Student: What are we starting from, and how does the binder sit?

The target, a TIR domain-containing protein from Peptococcus: MILLYKPAVGEERDLALAFLSRVKLAHRVLPDEAAGHTLGALMDGAEGDSGLAAEASAIIFSDDFTEEDVRRILDLIMETGLRFQVPILLTADNRDRRLADILEEITSQQAFIGALAHLQQLIDAVGRLNEKDYDPDKWSELKIAIADANDTLADLVGEDAEAAARARDEIVPRRDALAKSMERLLSYRGPNQ

The starting 63-residue minibinder: MYYIEKFRRILRKLYSEIRRLKKKGGDSGTSENLEILEIILKAVLKFLFKNYPKEYIKVIKEL

Predicted starting complex, target first:
Amino acid sequence: MILLYKPAVGEERDLALAFLSRVKLAHRVLPDEAAGHTLGALMDGAEGDSGLAAEASAIIFSDDFTEEDVRRILDLIMETGLRFQVPILLTADNRDRRLADILEEITSQQAFIGALAHLQQLIDAVGRLNEKDYDPDKWSELKIAIADANDTLADLVGEDAEAAARARDEIVPRRDALAKSMERLLSYRGPNQ
Amino acid sequence: MYYIEKFRRILRKLYSEIRRLKKKGGDSGTSENLEILEIILKAVLKFLFKNYPKEYIKVIKEL
């Protein structure tokens, strides 16, 4: 069984549903207010009577699929143009979890890891810049934003669990601040430009 | 899993850039960048081990 939560309406969805029907993969589109049910209950036929909706889209595979099956089927669905934010494989460990709780956790994790990847890209980009080519005040702002991000990263990997938890929540804002500082720097190149 | 491939890509890029900067060596800008990238690597590994320990083992063996 494949459950589709908030598949974006359009041709891509129609193609993906036709594909699933053609290859005889059992599937069901969930109502928006299904997110209050557990994954197990949804696989057993629960629908919109949970009264809870989530913002993210998901595709949920029953526990008879392997990880390889999931990857292959997702690749074929993505060829139609249809995208999901959260692919889920049902397991004994996640069966009793509510869809809404899984979606919030996974999207928060995706945002956190995306911010770390973006910080890496920004640090790499800064390493290719020469301070003398840029406005000194904007360069100083960039250095402050880098120092702030580095301090948050240090807390994140440190031994103080409370400081690490606060740092976890600050990574996305620190990435945003560094990205904006870079944008300002590159927009106001110094007199040597 | 789909987001495990995102972890693999991030880690491979981090290791590659860290190795490049270590070979380049020497200047203070390189040393600052290297220090920050190593902390980012630790953060990604800590997160992966805490939340996805089975996937952590798979990914580390590939690197």

Tutor: Two binder helices lie against a mostly helical surface. On the first, Y3, F7, I10 and L14 meet target I106, I113, A117 and Q120, respectively. The second lays I36, L37, I39 and I40 across a patch that includes target L119, I123, L153 and V157. All structures and binding outcomes here are computed from modeled complexes, not measured.

Student: Binder K13 grazes target Q120 and Q121, K46 hydrogen-bonds to the backbone of L156 and G158, and F47 rests against Q109, F112 and I113. Do K13Q, K46E and F47L together weaken binding?

Tutor: Yes, predicted binding is far weaker, with no reliable pose. Glutamate cannot donate lysine's hydrogen bonds, and leucine offers less surface than phenylalanine, but no single change can be blamed.

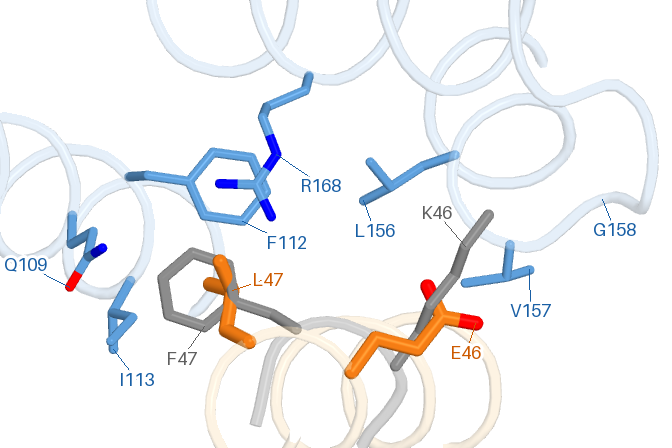
F47L and K46E near target F112, I113, L156 and G158, with old side chains gray, new ones orange and target residues blue. Dashes in these pictures mark polar contacts in a single prediction; the text follows the consensus of the predictions, so the two can differ.

Student: Binder I10 touches target A117. What does I10L do to affinity?

Tutor: It raises predicted affinity and joins the working design. L10 contacts L116 as well as A117, perhaps because leucine branches farther from the backbone.

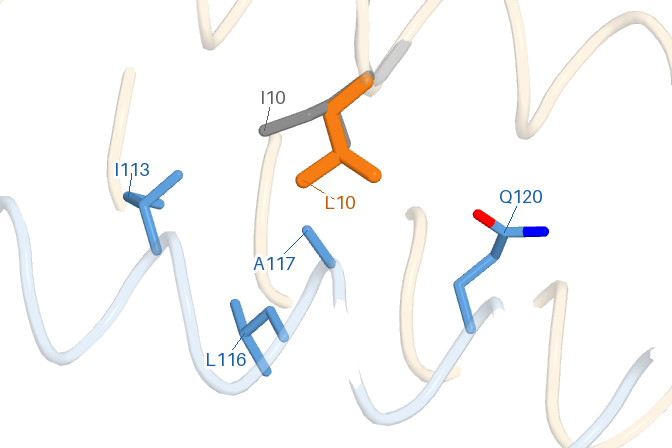
I10L beside target L116 and A117.

Student: Binder N51 only brushes target Q109. Would N51R improve, impair or maintain binding?

Tutor: It likely impairs it severely. The model finds no dependable pose, and such a marginal original contact doesn't explain why.

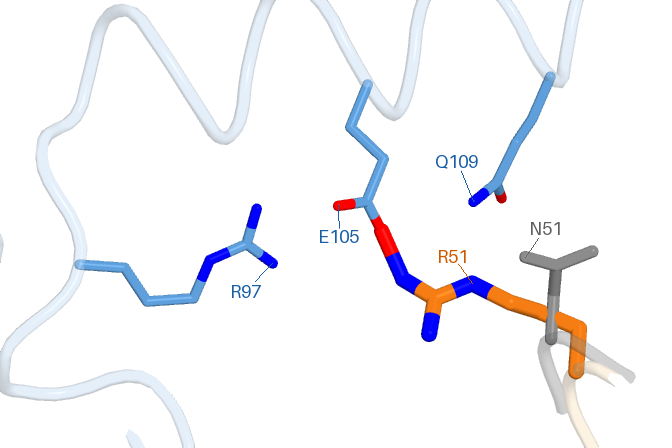
N51R near target R97, E105 and Q109.

Student: Binder V44 sits against target L116. Does V44I make a weaker binder?

Tutor: Yes, much weaker in the prediction, with no settled placement. The spot may be too snug for an extra methylene.

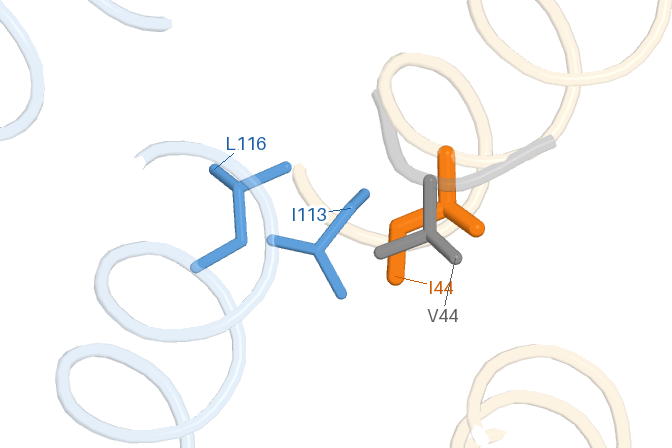
V44I beside target I113 and L116.

Student: Binder N33 lies against target I123. How does N33D affect affinity?

Tutor: It lowers expected affinity sharply, leaving the pose uncertain. A negative charge on a short side chain may be unwelcome beside hydrophobic I123 and near the target's acidic D124.

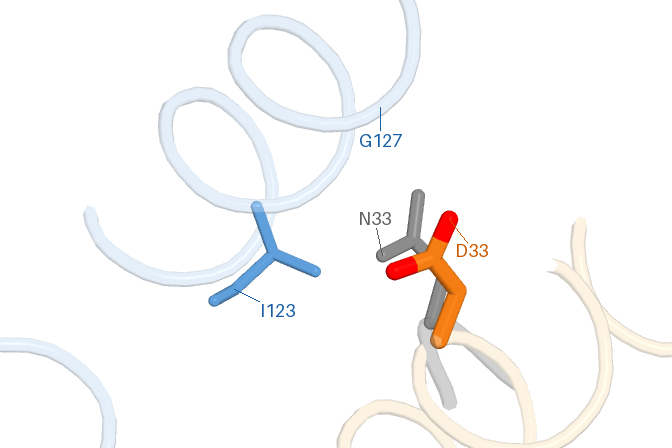
N33D near target I123 and G127.

Student: Binder L14 meets target Q120, I36 meets I123 and N150, and I39 meets L153 and V157. What is your estimate for L14F, I36F and I39K together?

Tutor: They likely impair binding badly, and no convincing complex emerges. The rings might crowd the interface, or lysine might put a charge against hydrophobic residues; these effects can't be separated.

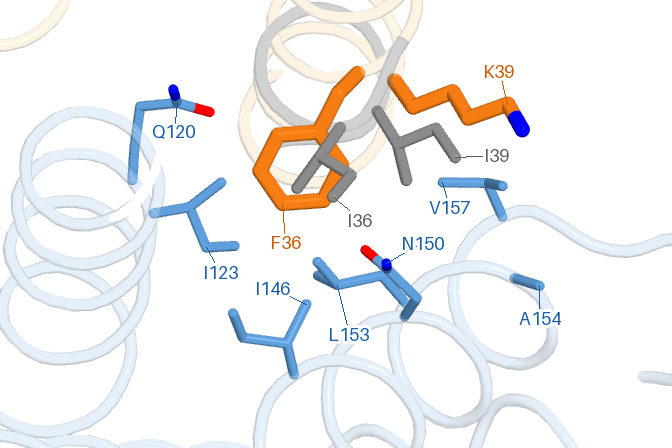
I36F and I39K among target I123, N150, L153 and V157.

Student: Binder M1 has no stable target contact, K13 skims Q120 and Q121, and N33 touches I123. Do M1S, K13S and N33Q weaken binding?

Tutor: Yes, the combination is predicted to bind far more weakly and has no trustworthy pose. Those modest contacts don't reveal which change matters.

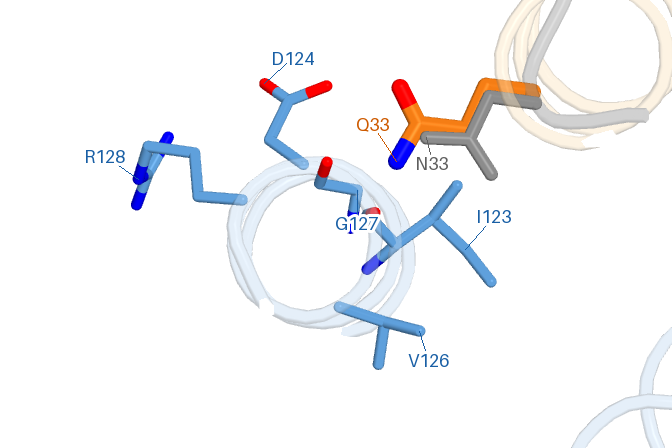
N33Q near target I123, D124 and G127, with the variant overlaid on the working design's pose.

Student: Binder Y52, in a loop, leans on target Q109 and hydrogen-bonds to it. What does Y52Q do?

Tutor: It lowers predicted affinity, so tyrosine stays. Q52 makes no lasting contact with the target. Glutamine can form hydrogen bonds, but probably lacks the ring's reach and flat surface.

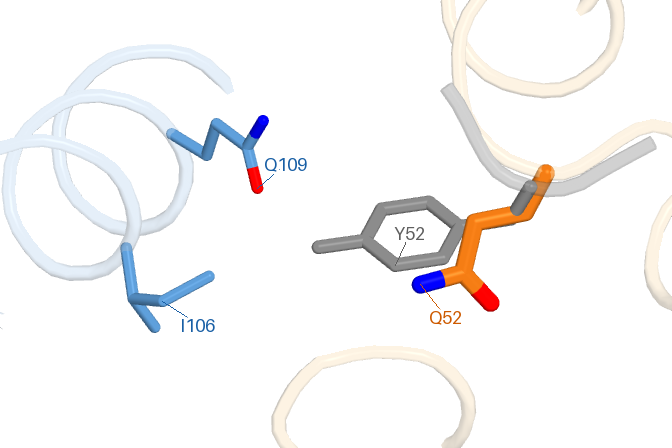
Y52Q near target I106 and Q109.

Student: Binder L10 contacts target L116 and A117, L37 contacts Q120 and I123, and I39 contacts L153 and V157. Would L10I, L37F and I39Y improve, impair or maintain binding?

Tutor: They likely impair it greatly, with no clear pose. L10I undoes an earlier gain, and the aromatic rings may be too bulky, though their share is unknown.

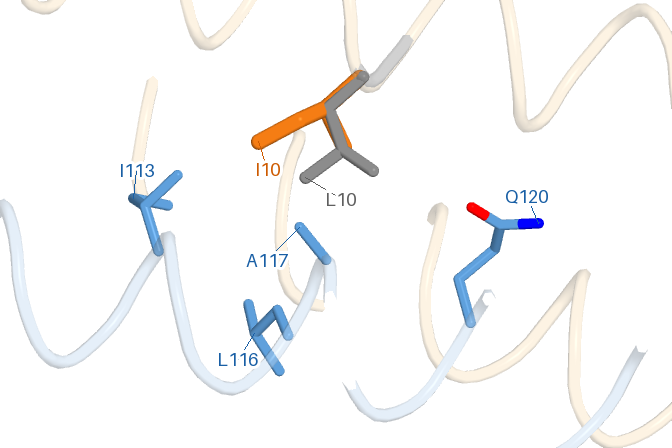
L10I near target L116 and A117, with the variant superimposed on the working design's pose.

Student: Binder M1 has no persistent partner on the target. Does M1A alone weaken binding?

Tutor: Yes, drastically in the prediction, and the binder's placement becomes uncertain. The contacts don't account for that.

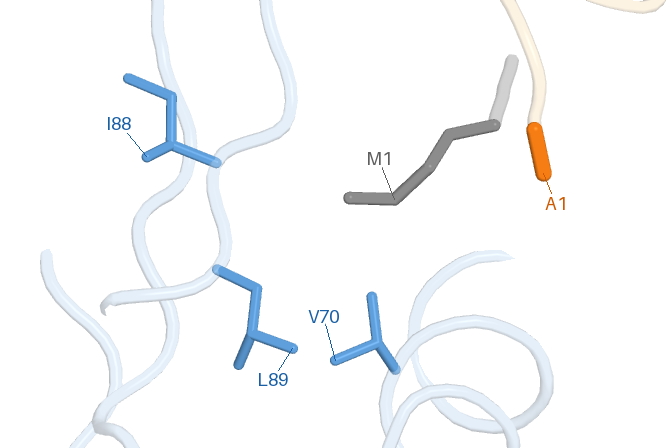
M1A with target V70, I88 and L89.

Student: Back to binder L10, against target L116 and A117. What does L10E do to affinity?

Tutor: Computed affinity drops steeply, with no reliable pose. Burying a carboxylate against nonpolar side chains is probably costly, which fits both leucine and isoleucine faring better here.

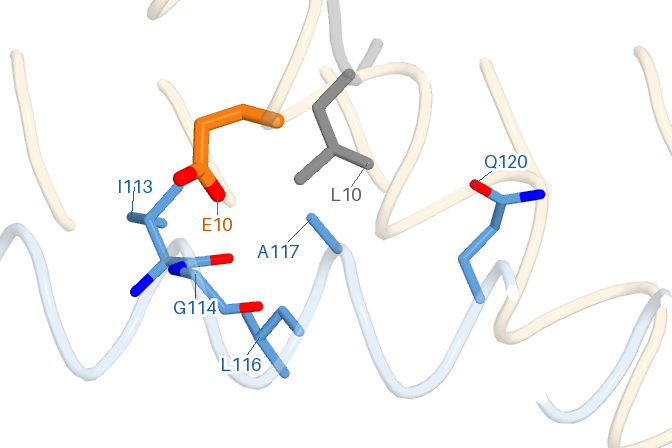
L10E near target L116 and A117, with the variant overlaid on the working design's pose.

Student: Binder N33 still rests on target I123. What would you estimate for N33R?

Tutor: It likely improves binding, and the working design takes it. R33 keeps I123 and extends to G127. Its long chain may lie along that surface with the charge exposed. A positive charge may also suit the vicinity of D124 better than aspartate did, though no salt bridge appears.

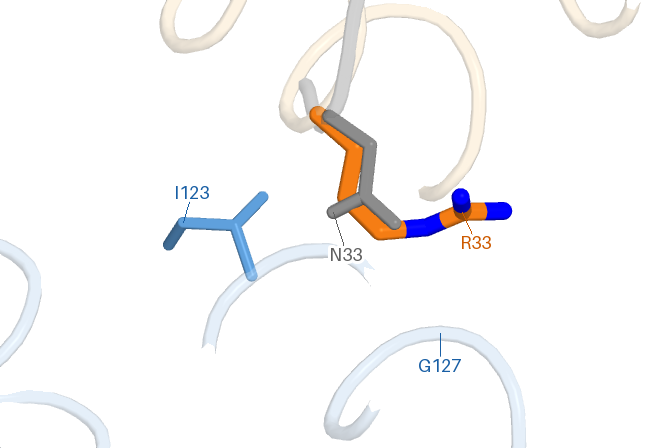
N33R beside target I123 and G127.

Student: Binder Y3 contacts target I106. Does Y3L make a weaker binder?

Tutor: No, a stronger one by prediction, so we keep it. L3 trades I106 for Q109 and Q110. Binder K6 and L10 also gain contact with target I113, and L10 with Q120, suggesting that the smaller side chain lets the first helix settle closer.

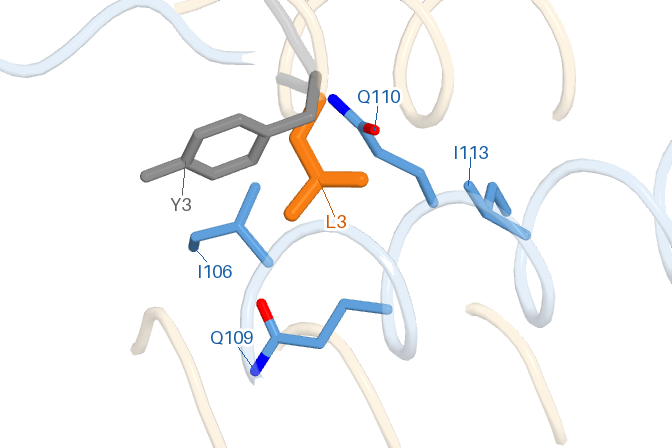
Y3L among target I106, Q109, Q110 and I113.

Student: Binder K6 and F7 both touch target I113, while N51 grazes Q109. What do K6R, F7I and N51K do together?

Tutor: They raise predicted affinity, and all enter the working design. I7 holds I113, R6 only brushes Q110 and G114, and K51 still just grazes Q109. Binder L3 and F47 pick up I113, while L10 loses it and A43 loses target L156. Repacking around I113 may help, but no change can be credited alone. Why lysine is accepted at 51 here, when arginine alone fared poorly, is unclear.

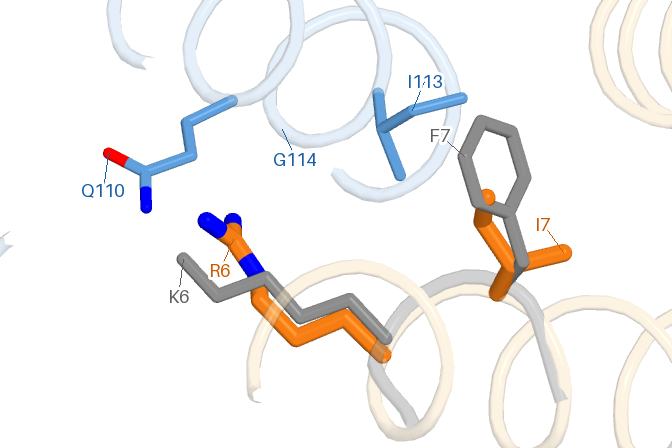
K6R and F7I near target Q110, I113 and G114.

Student: Binder I7 now sits on target I113. Would I7K improve, impair or maintain binding?

Tutor: It likely impairs it heavily, leaving no credible pose. Phenylalanine and isoleucine both give I113 a hydrophobic partner, whereas lysine probably brings a charge into a sheltered spot.

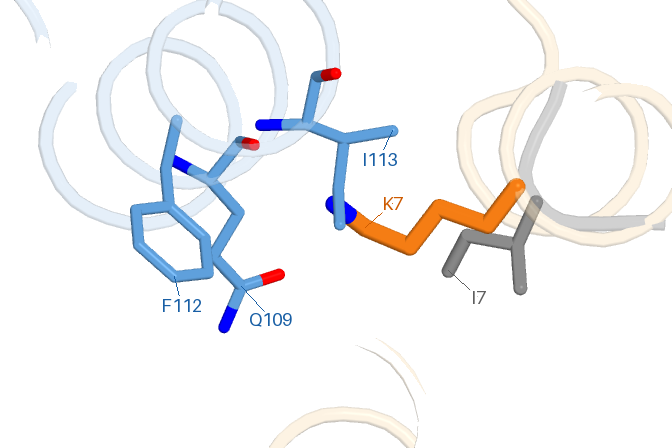
I7K near target Q109, F112 and I113, with the variant superimposed on the working design's pose.

Student: Which design comes out best overall?

Tutor: The one carrying Y3L, K6R, F7I, I10L, N33R and N51K. Its predicted binding is far better than the start's, and its interface is modeled with confidence. Binder M1 now also contacts target R71, and Y2 meets M78 and P87.

The final sequence: MYLIERIRRLLRKLYSEIRRLKKKGGDSGTSERLEILEIILKAVLKFLFKKYPKEYIKVIKEL

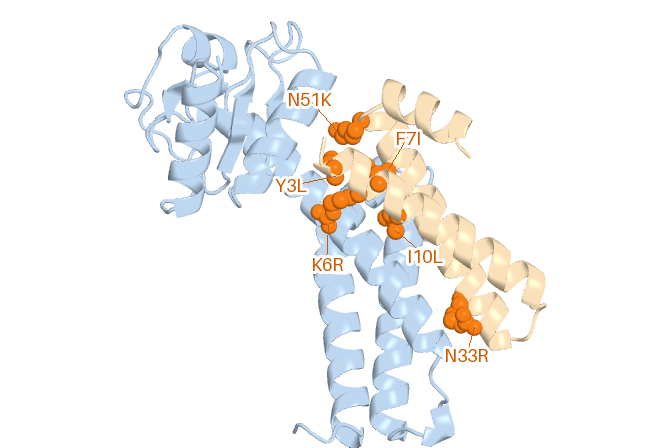
The whole final complex, with the target pale blue, the binder pale orange and side chains that differ from the start as orange spheres.

Student: So what does this target want from a binder?

Tutor: The predictions favor well-fitted hydrophobic side chains along the target helix bearing I113, L116 and A117. That means leucine at binder positions 3 and 10, a nonpolar residue such as isoleucine at 7, and small valine at 44. Arginine suits position 33, over target I123 and G127, and tyrosine suits 52, against Q109.

The best model also retains binder L14, I36, L37, I39, I40 and F47 for packing, K46 for hydrogen bonds to the target backbone, and E32 for a salt bridge with target K143. These were changed only in groups or not at all, so their individual importance is unknown.

The predictions argue against lysine at binder position 7, acids at 10 or 33, extra bulk at 44 and combinations that put aromatic rings into the aliphatic patch. They also disfavor M1A and N51R, so a position with little visible contact is not necessarily free to change.